# Side-chain replacements in a nanobody directed at 3-hydroxyacyl-CoA dehydrogenase

The target is a 3-hydroxyacyl-CoA dehydrogenase from Microbacteriaceae.

Target sequence: MVPHFESAQPAEPFHDHVPFDRDDFFGPQPAGRAELPDPMPVLRNLAHCVVEALAGARELEQLARWVTDDVYRGLEKRVALAARARRVRGARPQRPVFAIGTIRASEPADGVVEAVVLVHQRPRTRAIVIRLEGFDARWRASVLGVL

Starting nanobody, numbered sequentially along the chain: EVQLVESGGGVVQPGGSLRLSCAASGFTLSSYGMYWYRQAAGIERELIASIILSILTQYVDSVKGRFTISRDNSENTMYLQMNSLRAEDTGLYYCARNRGGFAFIPFNIAPPDVYWGQGTLVTVSS

All structures and effects on binding described here are computed, and none has been measured.

## 1. Leu53Ile, Ser54His, Thr57Asn and Phe102Gln

Due to these four replacements in the nanobody, the predicted interaction is severely undermined. In the parent sequence, CDR2 lies against a target sheet: Leu53 meets target Glu114 and Val143, while Ser54 hydrogen-bonds to target Ser106 and Glu114. Thr57 has no stable contact, and Phe102 in CDR3 only grazes the target. The variant cannot be placed reliably. Histidine may be too large for the serine's polar site, although no replacement is tested separately.

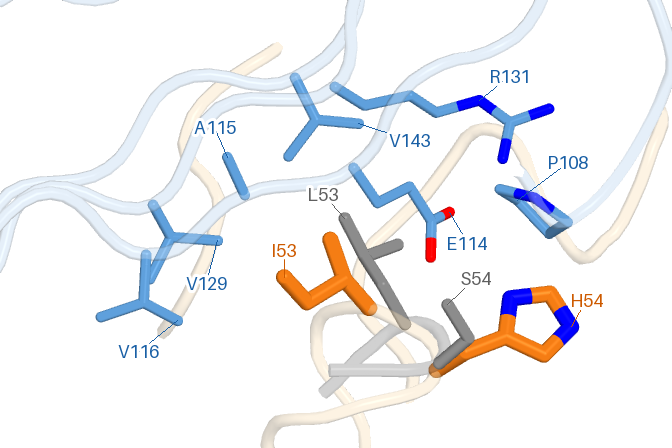
Leu53Ile and Ser54His near target Glu114, Val129 and Val143, with old side chains gray, new ones orange and target residues blue. Here and below, any dashes link polar atoms that lie close in one sampled model; some don't hold up in repeat predictions, and the text doesn't count them.

## 2. Ser31Ala

Relative to the parent sequence, the Ser31Ala variant reduces predicted binding. Ser31 in CDR1 hydrogen-bonds to target Arg131, whereas alanine has no hydroxyl and yields no dependable model of the complex. Contact with this arginine may help to position CDR1.

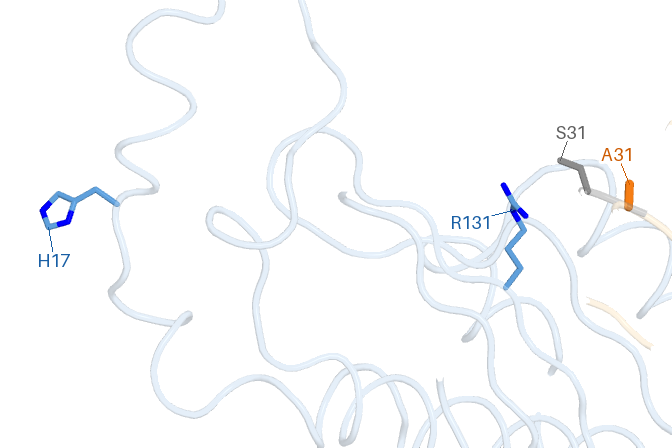
Ser31Ala with target His17 and Arg131.

## 3. Phe107Tyr

Phe107Tyr makes modelled binding essentially no different. Neither ring at this CDR3 position engages the target steadily, so the added hydroxyl has no evident partner there. A backbone hydrogen bond appears between binder Ala103 and target Leu144 without apparent benefit, and the starting nanobody remains the parent sequence.

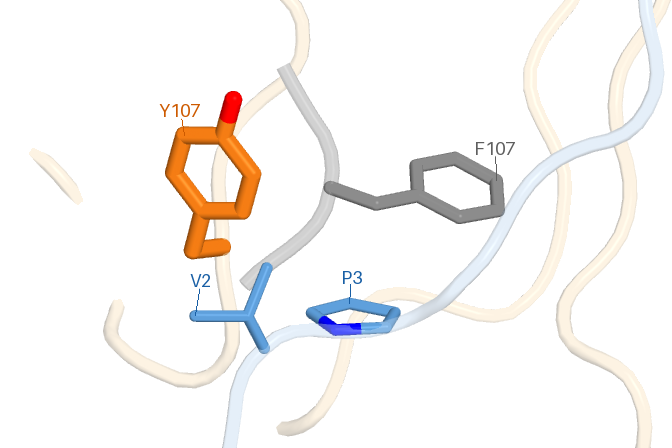
Phe107Tyr with target Val2 and Pro3, the old binder superimposed on the new pose.

## 4. Ser30His and Gly101Ala

The computed effect of Ser30His with Gly101Ala is to boost binding. In CDR1, Ser30 has no lasting contact, but His30 rests against target Arg131, while binder Ser31 loses its hydrogen bond to that residue. A neutral imidazole can stack on arginine's flat guanidinium group, which may explain the gain. Position 101 in CDR3 has no stable contact before or after, though an effect on loop flexibility is possible. Both replacements are carried forward.

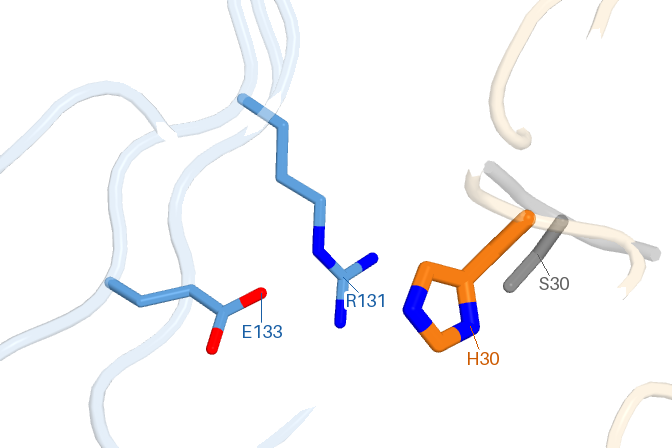
Ser30His with target Arg131 and Glu133, the old binder superimposed on the new pose.

## 5. His30Lys and Leu56Trp

Due to His30Lys and Leu56Trp, the modelled interaction is undermined. Lysine brings a positive charge close to target Arg131. In CDR2, tryptophan turns the glancing contacts of Leu56 into packing against target Val116, Ala127, Val129 and Leu147. Charge repulsion plausibly outweighs this added hydrophobic contact, but the tryptophan could carry a cost of its own.

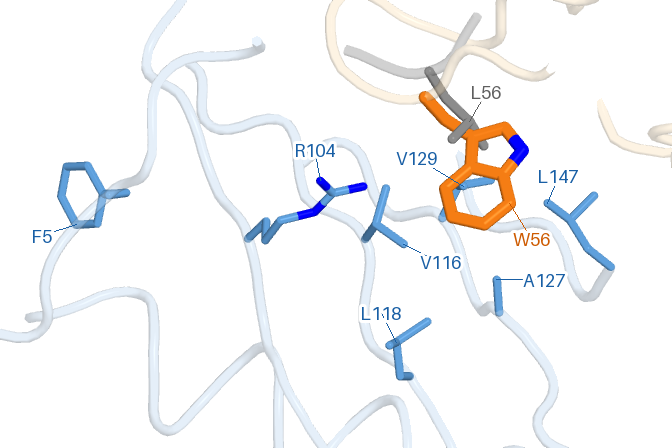
Leu56Trp among target Val116, Ala127, Val129 and Leu147.

## 6. Phe102Tyr and Ala103Phe

The variant carrying Phe102Tyr and Ala103Phe does essentially nothing to predicted binding. Where Phe102 meets target Val143, Tyr102 reaches target Gly74, Leu75 and Arg78 on a helix, as well as Leu144 and Val146. Phe103, replacing an unengaged alanine, lies along the target strand and forms backbone hydrogen bonds with its Leu144 and Val146. Binder His30, however, leaves target Arg131, which may offset these gains. The parent sequence is retained.

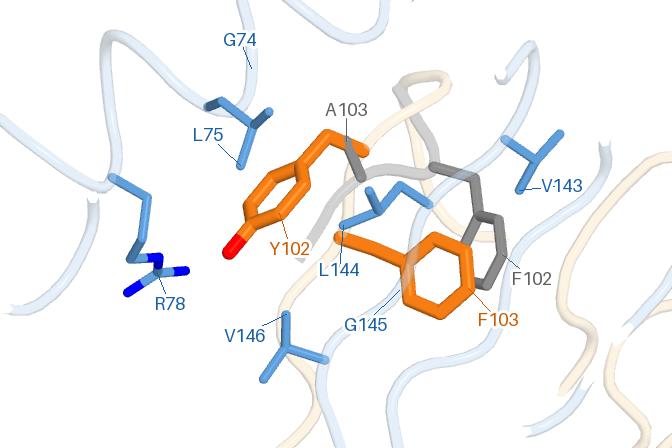
Phe102Tyr and Ala103Phe with target Leu75, Arg78, Leu144 and Val146.

## 7. His30Ser

His30Ser makes computed binding weaker. The restored serine only brushes target Arg131, against which the histidine ring lies in the parent sequence. Because binder Ala101 stays in place, this reversion isolates position 30 and supports a contribution from histidine in variant 4.

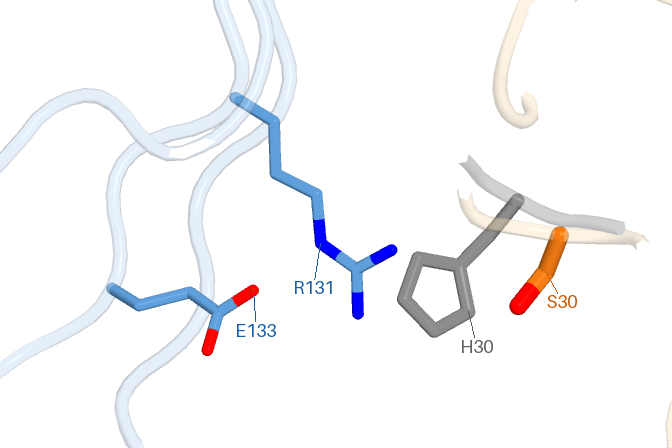
His30Ser beside target Arg131 and Glu133.

## 8. Leu53Trp, Leu56Phe, Phe104His and Ile105Tyr

The net effect of these replacements is to reduce predicted binding sharply. In the parent sequence, Leu53 sits among target Glu114, Arg131 and Val143, and Phe104 in CDR3 meets target Arg78, Leu144 and Val146. Leu56 and Ile105 make only light contact. No reliable complex emerges, perhaps because the larger rings crowd the interface while histidine makes position 104 less hydrophobic.

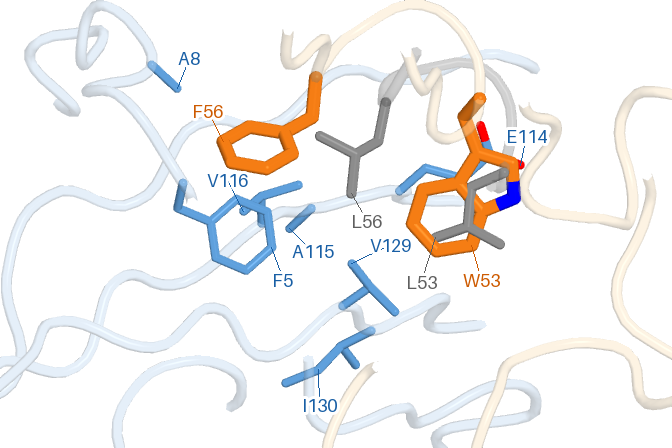
Leu53Trp and Leu56Phe near target Glu114, Val116 and Val129.

## 9. Tyr32Phe, Gln58His, Ala103Ser and Phe107Leu

Due to these replacements, spread over all three CDRs, the predicted interaction is reinforced. None of the four positions holds a steady target contact before or after, so local contacts do not explain the result. The nanobody does shift, bringing its Phe102 against target Arg78 and Leu81. The benefit may therefore be indirect, and it cannot be assigned to any one replacement. All four enter the parent sequence.

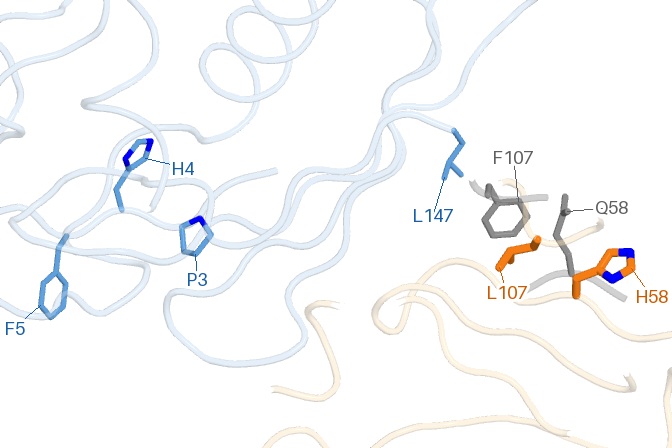
Gln58His and Phe107Leu with target Pro3, His4, Phe5 and Leu147.

## 10. Ser31Trp, Ser54Lys, Ile55Arg and Phe102Gln

Relative to the new parent sequence, this variant greatly reduces modelled binding. Ile55 in CDR2 ordinarily lies against target Arg104, Ala105, Ala115 and Val116, and Ser54 has a backbone hydrogen bond to target Glu114. Long cationic side chains probably suit this close approach poorly. The variant also removes the Phe102 ring from the target helix and enlarges the lightly engaged Ser31. With no credible bound arrangement, these causes cannot be distinguished.

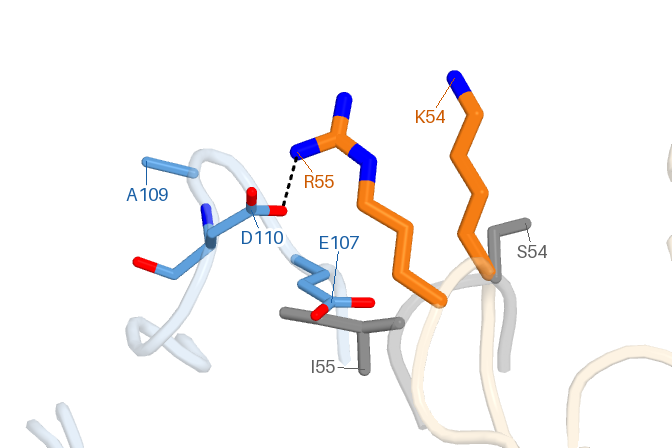
Ile55Arg and Ser54Lys with target Glu107, Ala109 and Asp110, the old binder superimposed on the new pose.

## 11. Ile52Leu and Phe104Val

Ile52Leu and Phe104Val make predicted binding much weaker. In CDR2, Leu52 keeps the contact with target Val129 but loses target Leu147. The smaller Val104 keeps target Gly145 but loses target Val143. Binder Ile55 also gives up its packing against target Arg104 and Ala105, along with its backbone hydrogen bond to that arginine. Both new residues are hydrophobic, which suggests that shape and reach matter as well.

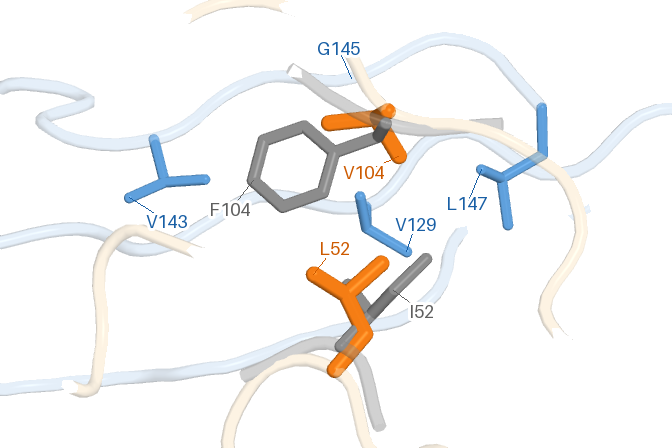
Phe104Val and Ile52Leu with target Val129, Val143, Gly145 and Leu147.

## 12. Ser31Gly, Leu56Ile, Phe102Tyr and Phe104Tyr

What these replacements do is reduce computed binding substantially. In the parent sequence, Leu56 contacts target Val116, Phe102 the target helix, and Phe104 target Val143 and Gly145, while Ser31 is marginal. The variant has no well-defined placement. Tyrosine at 102 is tolerated in variant 6, albeit in another background. Burying a hydroxyl at 104 is one possible cost, as are a looser CDR1 and altered branching at 56.

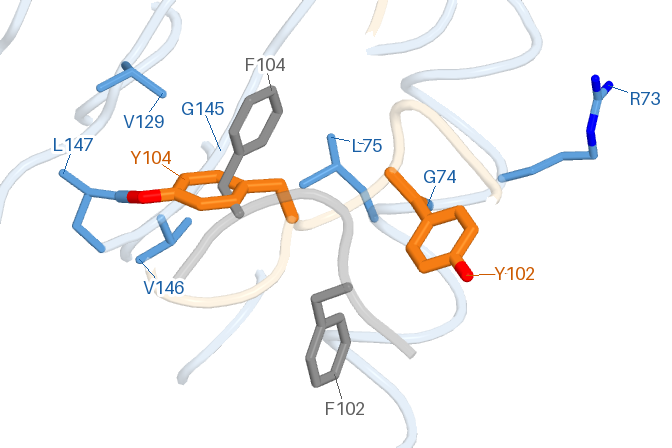
Phe104Tyr and Phe102Tyr near target Gly74, Leu75, Gly145 and Val146.

## 13. Ile105Val and Ile109Thr

Due to Ile105Val and Ile109Thr in CDR3, the predicted interaction is undermined. Locally little changes: position 105 still skims target Leu147, and position 109 remains unengaged. Elsewhere, binder Phe102 trades target Arg78 and Leu81 for Asp70, and binder Phe104 gains target Leu147. The loop may thus be seated less favorably.

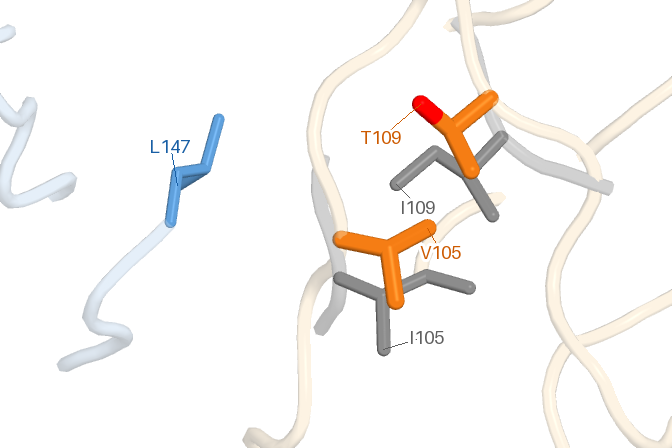
Ile105Val and Ile109Thr with target Leu147.

## 14. His30Ala, Leu53Trp, Ala101Ser and Ile105Val

Compared with the parent sequence, this variant is expected to reduce binding greatly. Its position on the target is too uncertain to assign contacts. Alanine removes the His30 ring from target Arg131, and tryptophan may overfill the Leu53 site beside the same arginine. Ala101 and Ile105 have only slight contacts, with target Lys77 and Leu147 respectively, but their replacement may also contribute.

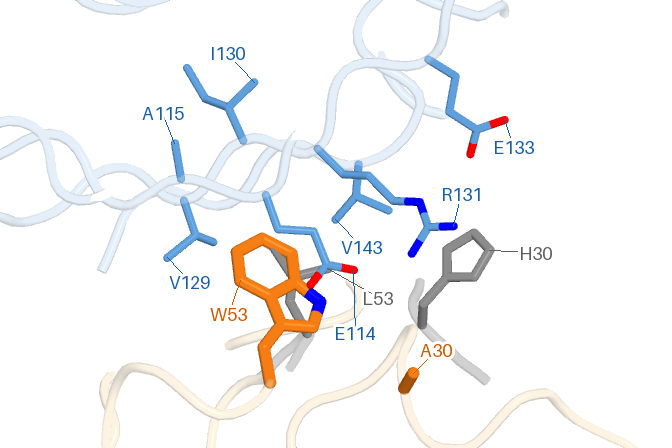
Leu53Trp and His30Ala around target Glu114, Arg131 and Val143.

## 15. Ile55Tyr and Phe102Trp

Ile55Tyr and Phe102Trp make modelled binding far weaker. Both enlarge residues that are already well engaged, Ile55 on the target sheet around Ala115 and Val116, and Phe102 against target Lys77, Arg78 and Leu81. No trustworthy complex results, suggesting that at least one site cannot accommodate the extra bulk.

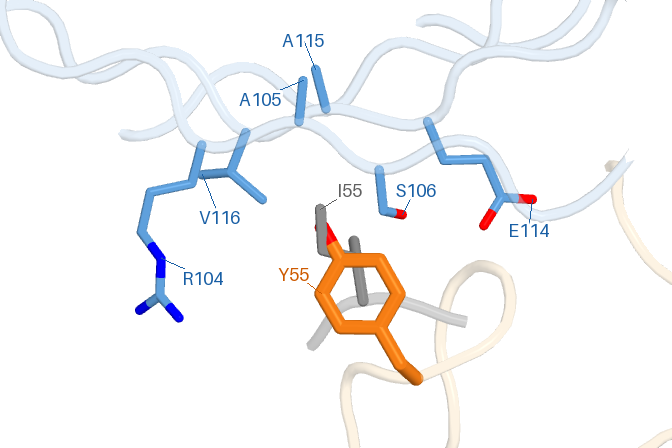
Ile55Tyr with target Arg104, Ala105, Ala115 and Val116.

## 16. Phe104Ile and Pro106Asp

The effect of Phe104Ile with Pro106Asp is a large reduction in predicted binding. The nanobody shifts, and its residue 104 moves from target Val143 and Gly145 to Leu75, Arg78 and Leu144. Binder Phe102 loses target Arg78 and Leu81. Asp106 presses against target Leu147, which proline only grazes. Losing the aromatic ring, relaxing the loop and placing a charge beside leucine could each be costly. A new hydrogen bond from binder His30 to target Arg131 does not compensate.

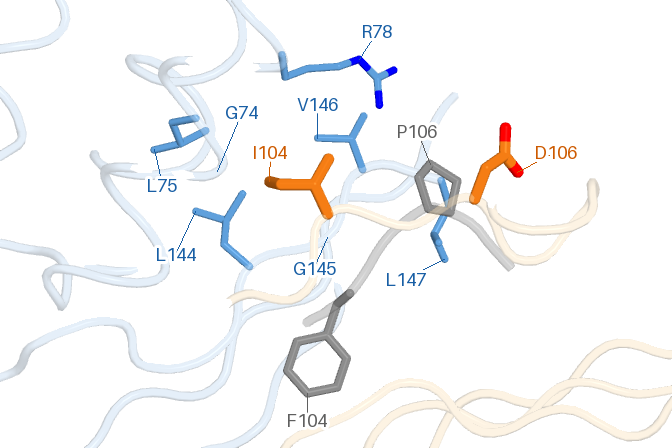
Phe104Ile and Pro106Asp with target Leu75, Arg78, Leu144 and Leu147, the old binder superimposed on the new pose.

## 17. Ile105Val

Due to Ile105Val alone, the computed interaction is undermined. Both side chains touch target Leu147 only lightly, so the contacts offer no explanation. The loss of a single methylene group here could nevertheless account for the decline in variant 13.

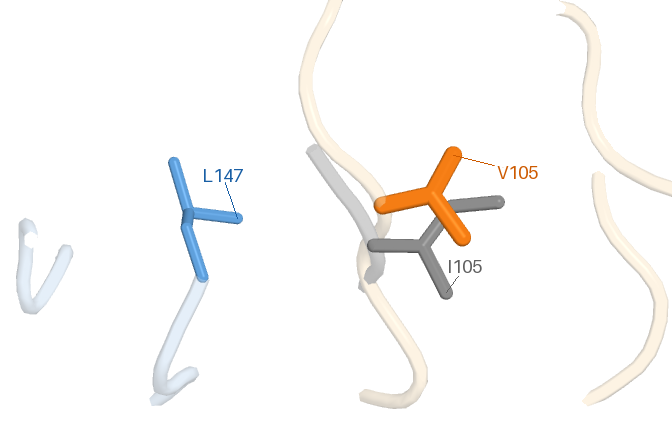
Ile105Val beside target Leu147.

## 18. Leu29Ser

Relative to the parent sequence, the Leu29Ser variant improves predicted binding. Leu29 in CDR1 has no persistent target contact, and serine merely brushes target Asp70. The nanobody repositions, however, bringing its Phe32 onto target Val143, Leu144 and Gly145. In exchange, binder Ile52, Phe102 and Phe104 lose target Leu147, Leu81 and Val143, respectively. The small polar residue may allow CDR1 to settle differently against the strand. The replacement is kept.

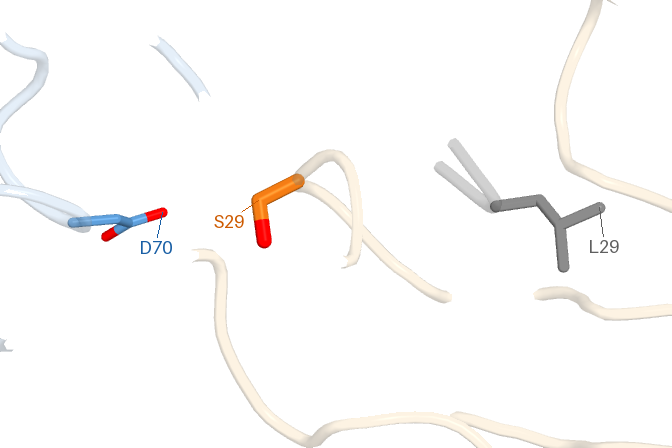
Leu29Ser with target Asp70, the old binder superimposed on the new pose.

## The resulting design and the preferences of the target

Variant 18 is the best design overall, with a confidently modelled interface and far better predicted binding than the starting nanobody. It carries Leu29Ser, Ser30His, Tyr32Phe, Gln58His, Gly101Ala, Ala103Ser and Phe107Leu.

Final sequence: EVQLVESGGGVVQPGGSLRLSCAASGFTSHSFGMYWYRQAAGIERELIASIILSILTHYVDSVKGRFTISRDNSENTMYLQMNSLRAEDTGLYYCARNRGAFSFIPLNIAPPDVYWGQGTLVTVSS

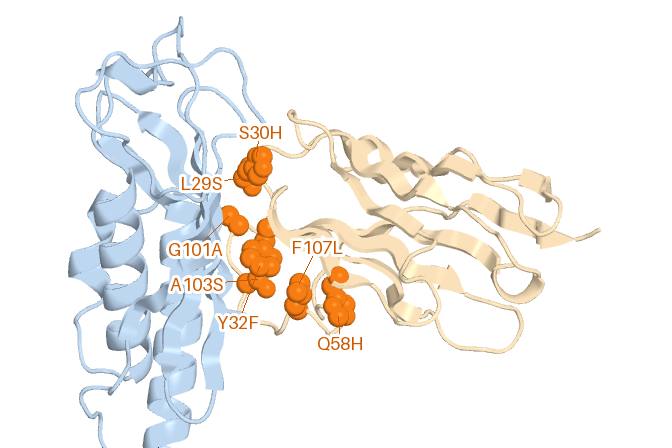
The final complex, with the target pale blue, the binder pale orange and side chains that differ from the start as orange spheres.

The predictions favor a binder that covers the target sheet and adjoining helix with closely fitted, mostly nonpolar side chains. In CDR1, they favor histidine at 30, which lies against and hydrogen-bonds to target Arg131, and serine over leucine at 29, with Phe32 along target Val143 to Gly145. In CDR2, the aliphatic Ile52, Leu53 and Ile55 cover the sheet around target Glu114, Val116 and Val129, while the small Ser54 keeps a backbone hydrogen bond to that glutamate.

In CDR3, Ala101 and Ser103 pair their backbones with the target strand at Leu144 and Val146. Phenylalanines at 102 and 104 span the region between that strand and target Arg78, and isoleucine is preferred to valine at 105.

The predictions disfavor a positive charge beside target Arg131, bulky or cationic replacements at binder positions 53 to 55, and loss of binder Phe104, although these cautions all rest on variants with several replacements. They also argue against assuming that a conservative replacement is harmless, or that added contacts will by themselves improve a design.